Designing a minibinder against a coral laminin G-like domain

The target was the laminin G-like domain of an EGF and laminin G domain-containing protein from the coral Acropora millepora. The site consisted mostly of loops, with some strand and helix residues, and mixed charged side chains with aromatic and aliphatic ones.

Target sequence: NTATFVNEDGFIKLEKWSPPSNGVISLFFKTPYEKGVLLYNGMPEKDFFQVEIINETSVGLSYNIGNGVRKIELSLGDKQVNDRSWHHVMIYHNMKVFGFRLDNQEGKHENPLFLKRELNLNNELYVAGYPYDVSKGFVGCIRGLDVNGEVQDLSKLAGEAVFVKSGC

The starting binder had 75 residues and three helices: MKKLSPEEKEKARERFYKRYDALVEAYKKGKVDIEKYKEEVKKRLAKKAGGNESPKEEVDEAVEVFKAYIERLEQ

Predicted structure:
Amino acid sequence: NTATFVNEDGFIKLEKWSPPSNGVISLFFKTPYEKGVLLYNGMPEKDFFQVEIINETSVGLSYNIGNGVRKIELSLGDKQVNDRSWHHVMIYHNMKVFGFRLDNQEGKHENPLFLKRELNLNNELYVAGYPYDVSKGFVGCIRGLDVNGEVQDLSKLAGEAVFVKSGC
Amino acid sequence: MKKLSPEEKEKARERFYKRYDALVEAYKKGKVDIEKYKEEVKKRLAKKAGGNESPKEEVDEAVEVFKAYIERLEQ
């Protein structure tokens, strides 16, 4: 259940993220690089979410569920996210919150009561790729991709993709 | 920064997918210069590392994965 994205062009494409009422996506990544989009679903001018490495210490979640773009940026402080060690990220969405976790760091925003609680994302879920700018693709290893409790077979998916290697 | 119109977003997606198809097609016809591709990969990875050169092994791995993929398609 491990894949290596060997350059910025490599990505895996899955069905859009459509949790019924609650949703979680989590994964582990390992990289020496200080930038890269780990997860993306949606369109920039509509509903979307994006998880990306911002710099050598930080990973960020950006999203829009109908009330404008919101951001959660988490930093490991003295530790680096690009130290070639496994780091865990998780996003979650339910009736009350949209949250994000990086290792032991966590942040969340409360959802407005007047907005629909279900996500309405267009297009597909991209892993390690960003469809609007290839140079933002993640390079490195990903394992343990879990979408709403279903662990993805990254080894198999890598064999079907370009620029993606099974294993790490 | 300028917001993208729906038409501009669709064109960006089309360019993204066409880039992959074009690269694969060129490789199948023996028109890809592997050494030039290797140098491009090296430059792109260095930018992602804040300007630091990537280890030779990581650059070589990217090239070998590309070659292996193309060879599978030719079978």
């Amino acid at each position: 259940n491990t894949a290596t994205f060997v350059n910025e062009d490599g990505f895996i494409k899955l069905e859009k993220w459509s949790p019924p009422s609650n949703g979680v996506i989590s994964l582990f990544f390992k990289t020496p690089y200080e930038k890269g989009v780990l997860l993306y679903n949606g369109m920039p001018e509509k509903d979307f979410f994006q998880v990306e490495i911002i710099n050598e210490t930080s990973v960020g979640l950006s999203y829009n569920i109908g009330n404008g773009v919101r951001k959660i940026e988490l930093s490991l402080g003295d530790k680096q996210v690009n130290d070639r060690s496994w780091h865990h990220v998780m996003i979650y969405h339910n009736m009350k919150v949209f949250g994000f976790r990086l290792d032991n760091q966590e942040g969340k925003h409360e959802n407005p009561l007047f907005l629909k609680r279900e996500l309405n994302l267009n297009n597909e879920l991209y892993v390690a790729g960003y469809p609007y700018d290839v140079s933002k693709g993640f390079v490195g290893c990903i394992r343990g991709l879990d979408v709403n409790g279903e662990v993805q077979d990254l080894s198999k998916l890598a064999g079907e993709a370009v620029f993606v290697k099974s294993g790490c | 920064m300028k917001k993208l119109s729906p038409e501009e977003k669709e064109k960006a997606r089309e360019r993204f997918y066409k880039r992959y198809d074009a690269l694969v097609e060129a490789y199948k016809k023996g028109k890809v210069d592997i050494e030039k591709y290797k140098e491009e990969v090296k430059k792109r990875l260095a930018k992602k590392a804040g300007g630091n050169e990537s280890p030779k092994e990581e650059v070589d791995e990217a090239v070998e994965v590309f070659k292996a993929y193309i060879e599978r398609l030719e079978q």

Every binding outcome below came from a predicted score for the interface, and the structures too were computed rather than measured. In each trial, a script made one or more substitutions in the baseline, meaning the best design up to that point.

1. The first substitution was E58->F, in helix 3 of the binder. The starting design had no reliable placement on the target, so the partners of E58 were unknown. The variant ranked about the same and was not kept. Exchanging an acid for an aromatic ring left the placement unresolved.

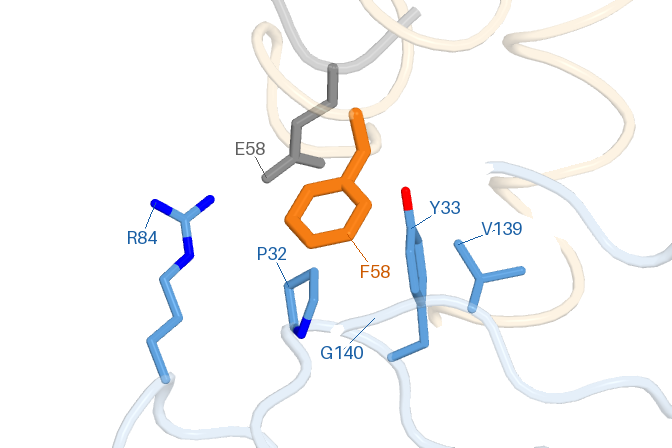
E58->F near target P32, Y33, R84 and V139, with the old side chain in gray, the new one in orange and target residues in blue. Only one of the repeated predictions is pictured each time, with dashes for its possible hydrogen bonds; the text goes by what most predictions agree on, which may be fewer bonds.

2. A49->I put a larger, branched side chain in helix 2, where the alanine had no assignable contacts. Predicted affinity was lower, and alanine stayed. The variant could not be placed with confidence either, so no contact explained the decline.

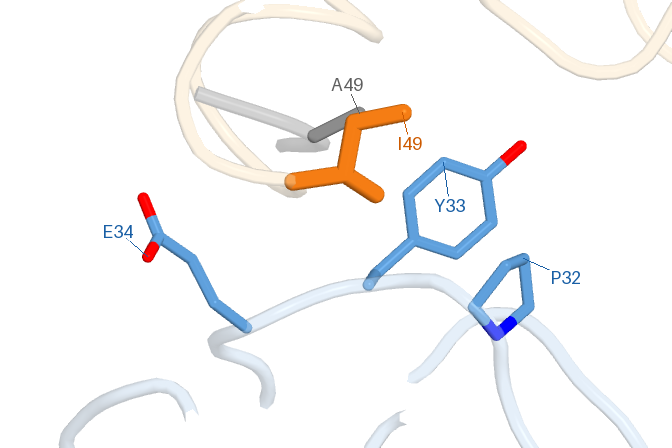
A49->I beside target P32, Y33 and E34.

3. L45->M in helix 2 and V65->F in helix 3 changed two hydrophobic residues whose partners were likewise unknown. The pair was inferior by the score and was dropped. The position of the binder remained uncertain, and the two effects could not be separated.

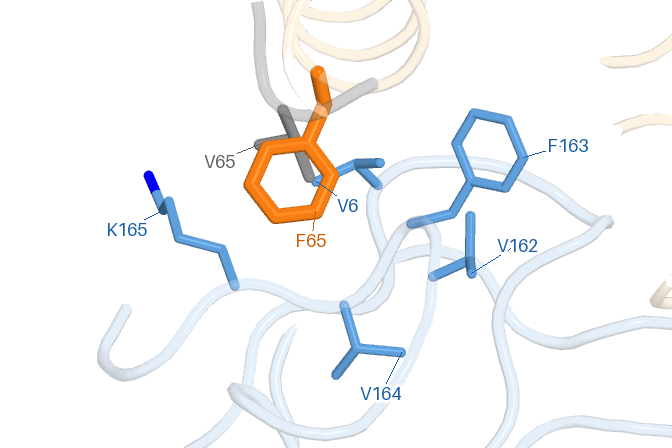
V65->F near target V6, V162, F163 and K165.

4. K3->N replaced a lysine of unknown contacts in the binder's N-terminal loop with a neutral amide. This design ranked higher and became the baseline. The binder now had a credible pose, but N3 made no consistent contact with the target, so the benefit was presumably indirect.

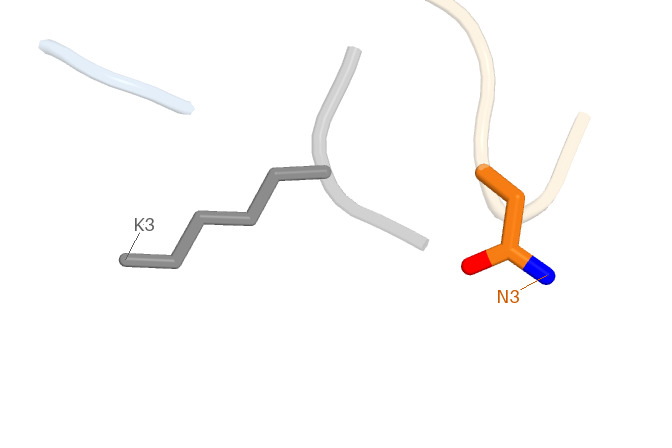
K3->N, with the old binder laid onto the new pose and no target residue near enough to draw.

5. R19->K exchanged one positive side chain for another in helix 1. The arginine had formed a salt bridge with target D9 and lain against target V134. The predicted effect was negative, and R19 was retained. With lysine, the pose became uncertain. Charge alone was apparently insufficient, perhaps because arginine's flat guanidinium group reaches farther and offers more hydrogen bonds.

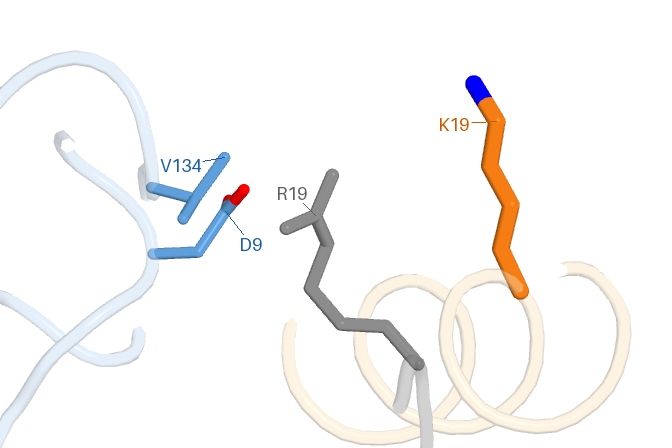
R19->K laid onto the earlier design's pose, with target D9 and V134.

6. R44->P altered a helix 2 arginine that had formed salt bridges with target E8 and D9. Predicted affinity was far lower, and the baseline stood. The variant had no dependable pose. Proline removed the charge facing this acidic loop and, lacking a backbone amide hydrogen, may also have distorted the helix.

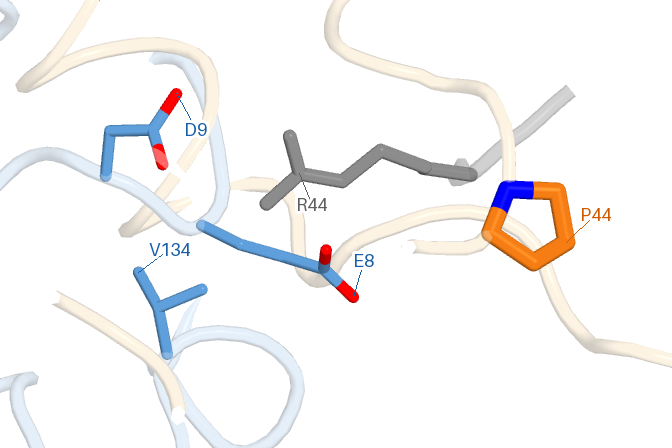
R44->P laid onto the earlier design's pose, with target E8, D9 and V134.

7. A62->M and Y69->T were made together in helix 3, where A62 had rested on target V6 and Y69 on target V162. By the model, the variant was less likely to bind, and it was discarded. Its placement was unclear. Methionine may have crowded a close fit, or threonine may have been too short to replace the ring, but neither was tested alone.

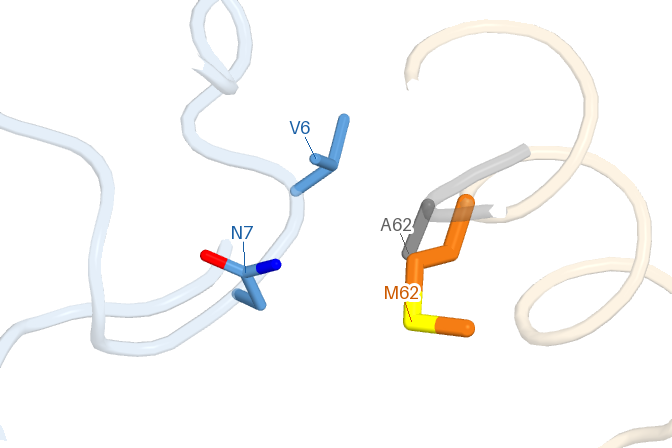
A62->M beside target V6 and N7.

8. R19->M was paired with S54->A, in a binder loop. R19 had contacted target D9 and V134, while S54 had hydrogen-bonded to target Y33. The design ranked lower and was set aside, with no trustworthy pose. Methionine cannot form a salt bridge and alanine has no hydroxyl, so either loss could have been responsible.

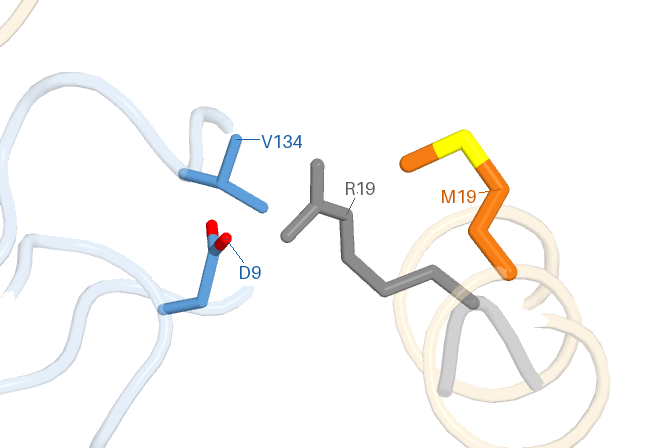
R19->M with target D9 and V134.

9. Y17->Q and R19->Y both changed helix 1. Y17 had leaned on target K13 and Y126 and hydrogen-bonded to target E124 and Y126, while R19 had paired with target D9. The predicted effect was negative, so neither was kept. New contacts could not be assigned. All three variants lacking R19 had now ranked lower, suggesting a preference for arginine, although only the lysine trial isolated that position.

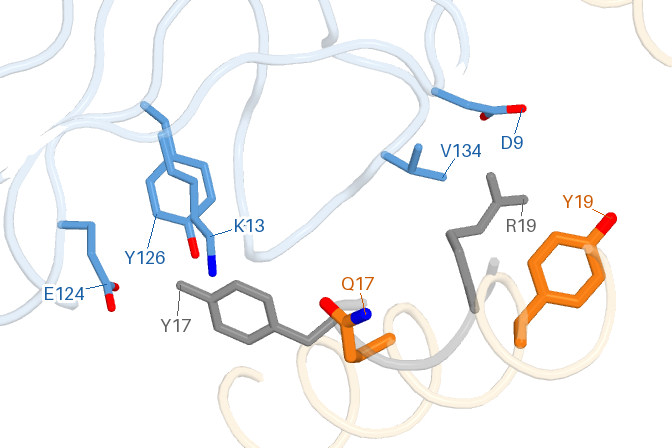
Y17->Q and R19->Y among target D9, K13, E124, Y126 and V134.

10. Y20->P replaced a helix 1 tyrosine that had touched target D9, F11, V162 and F163 and hydrogen-bonded to the D9 backbone. Predicted affinity was far higher, and the variant became the baseline. Proline kept only the contacts with V162 and F163. Elsewhere, binder K9 gained contact with target M43 and a hydrogen bond to the target P44 backbone, and binder F16 reached target G129, while binder R44 lost its salt bridge to D9. Removing the bulky ring, or reshaping the helix, may have let helix 1 settle more favorably along the target.

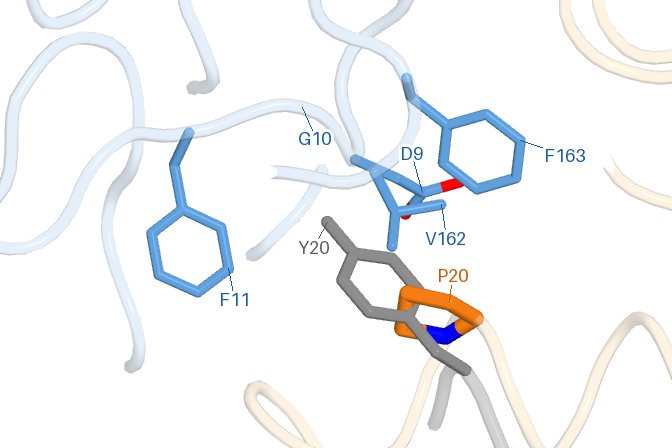
Y20->P with target D9, F11, V162 and F163.

11. R13->L removed a charge from helix 1. The arginine had lain along target N123, P131 and Y132 and formed a salt bridge with target E124. The variant was far inferior by the score, and R13 stayed. Leucine still touched P131 and Y132 but neither polar residue. Contacts from binder Y17 to target F11 and from binder Y69 to target F163 also disappeared. This patch seemed to need a long side chain with a charged or polar tip.

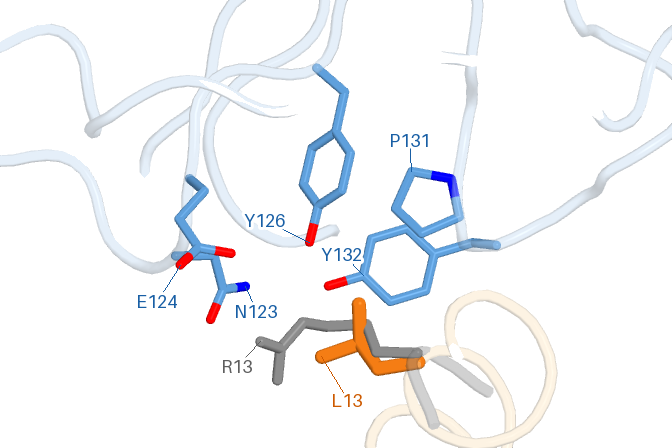
R13->L among target N123, E124, Y126, P131 and Y132.

12. N3->H in the N-terminal loop came with R15->S in helix 1. N3 had only grazed target E45, and R15 had no regular partner on the target. The design ranked higher, and both substitutions were carried forward. H3 lay against E45 and hydrogen-bonded to it, while S15 made no lasting contact. Binder R13 gained a hydrogen bond to target N123, and binder Y69 lost contact with target F163. The histidine's new interaction was a plausible cause, but a contribution from S15 could not be excluded.

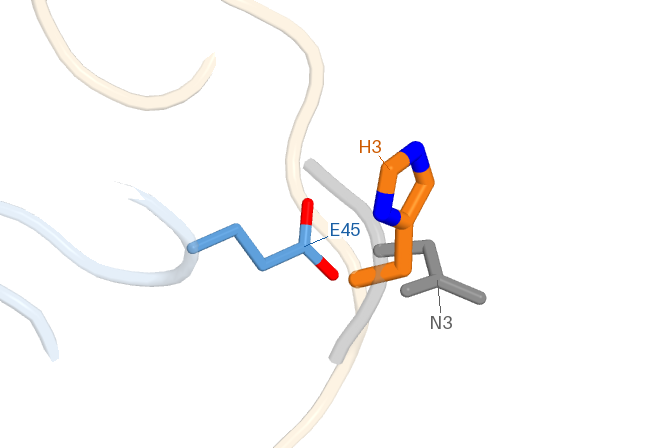
N3->H beside target E45.

13. Y17->E in helix 1 was combined with V65->A in helix 3. Y17 had contacted target F11, K13 and Y126, with hydrogen bonds to target E124 and Y126, and V65 had sat against target V6, F163 and K165. The predicted effect was positive, and both entered the baseline. E17 kept the packing and the bond to Y126, lost the bond to E124 and added a salt bridge with K13. A65 only brushed V6 and F163, and contacts from binder K9 to target Y132 and binder A62 to target V6 lapsed. The new charge pair may have outweighed the lost packing, though neither substitution was isolated.

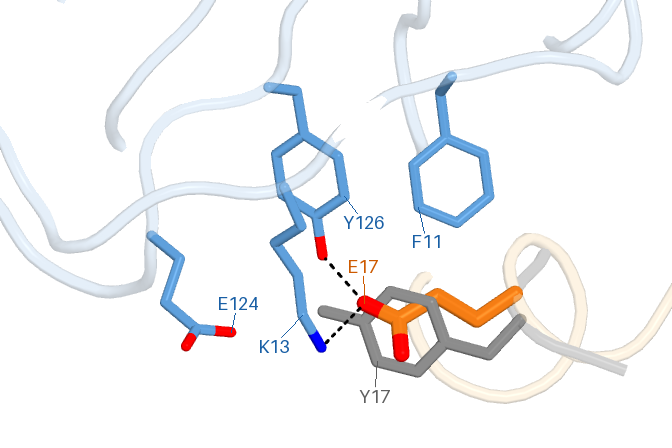
Y17->E with target F11, K13, E124 and Y126.

14. K9->L changed a helix 1 lysine that had touched target M43 and P44 and hydrogen-bonded to the P44 backbone. Predicted affinity was essentially unchanged, so the baseline kept lysine. Leucine contacted M43, P44 and also target Y132, but the hydrogen bond was gone and binder A12 no longer touched Y132. These gains and losses probably canceled.

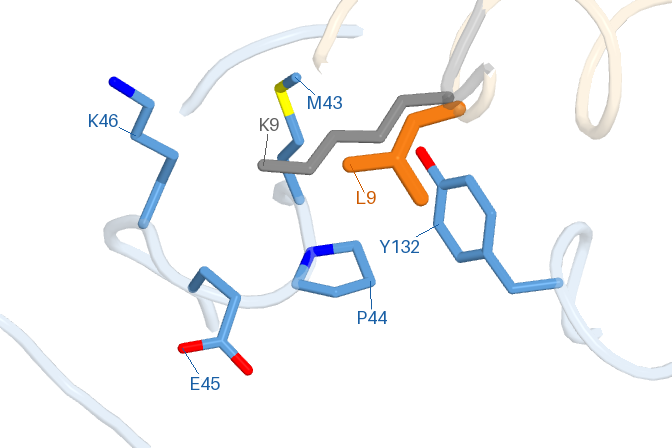
K9->L near target M43, P44 and Y132.

15. K48->A shortened a helix 2 lysine. It had lain against target E8, Y33 and V139, formed a salt bridge with E8 and hydrogen-bonded to the backbones of target S135 and G137. Its own backbone had bonded to that of target E34. By the model, the variant was far less likely to bind, and it was rejected. No reliable pose remained, probably because a methyl group could replace neither the lysine's long hydrocarbon stem nor its charged tip.

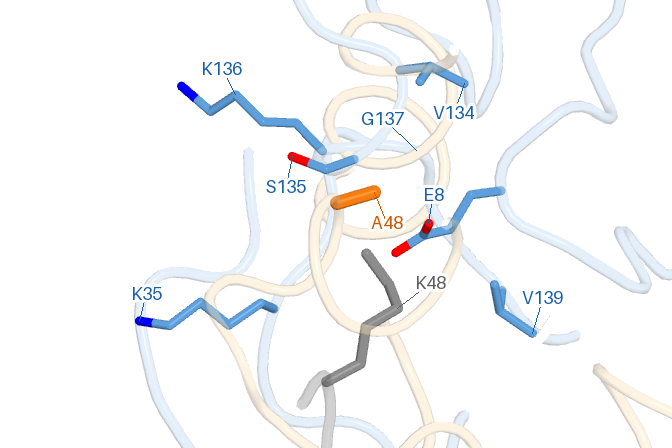
K48->A laid onto the earlier design's pose, with target E8, S135, G137 and V139.

The best design came from trial 13 and ranked far higher than the start. Its net substitutions were K3->H, R15->S, Y17->E, Y20->P and V65->A.

Final sequence: MKHLSPEEKEKARESFEKRPDALVEAYKKGKVDIEKYKEEVKKRLAKKAGGNESPKEEVDEAVEAFKAYIERLEQ

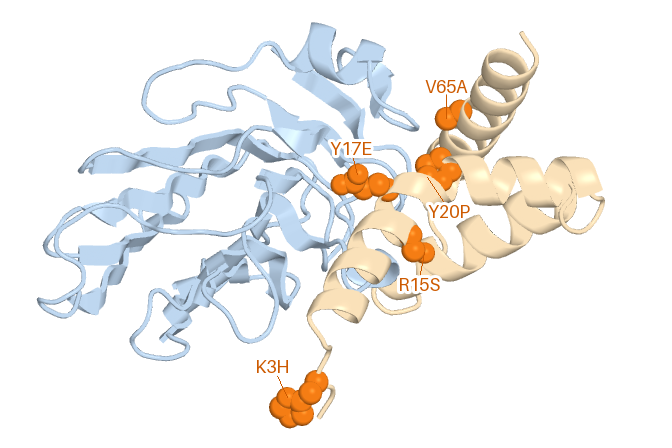
The final complex, with the target in pale blue, the binder in pale orange and side chains that differ from the start as orange spheres.

The predictions favored long, positive binder side chains facing the target's acidic residues and nearby loops: R13 by target N123 and E124, R19 at target D9, and R44 and K48 at target E8. They also favored compact proline over tyrosine at binder position 20, against target V162 and F163. Binder F16, never varied, supplied broad aromatic packing around target F11, Y126 and P131. Glutamate at binder position 17, facing target K13, and histidine at position 3, facing target E45, belonged to higher-ranking designs, though each arrived with a second substitution. Binder position 9 accepted lysine or leucine.

The predictions argued against making binder R13 hydrophobic, truncating K48 or replacing R19, even with lysine. Proline depended on its setting, being strongly favored at binder position 20 and strongly disfavored at 44, where it displaced a salt-bridging arginine.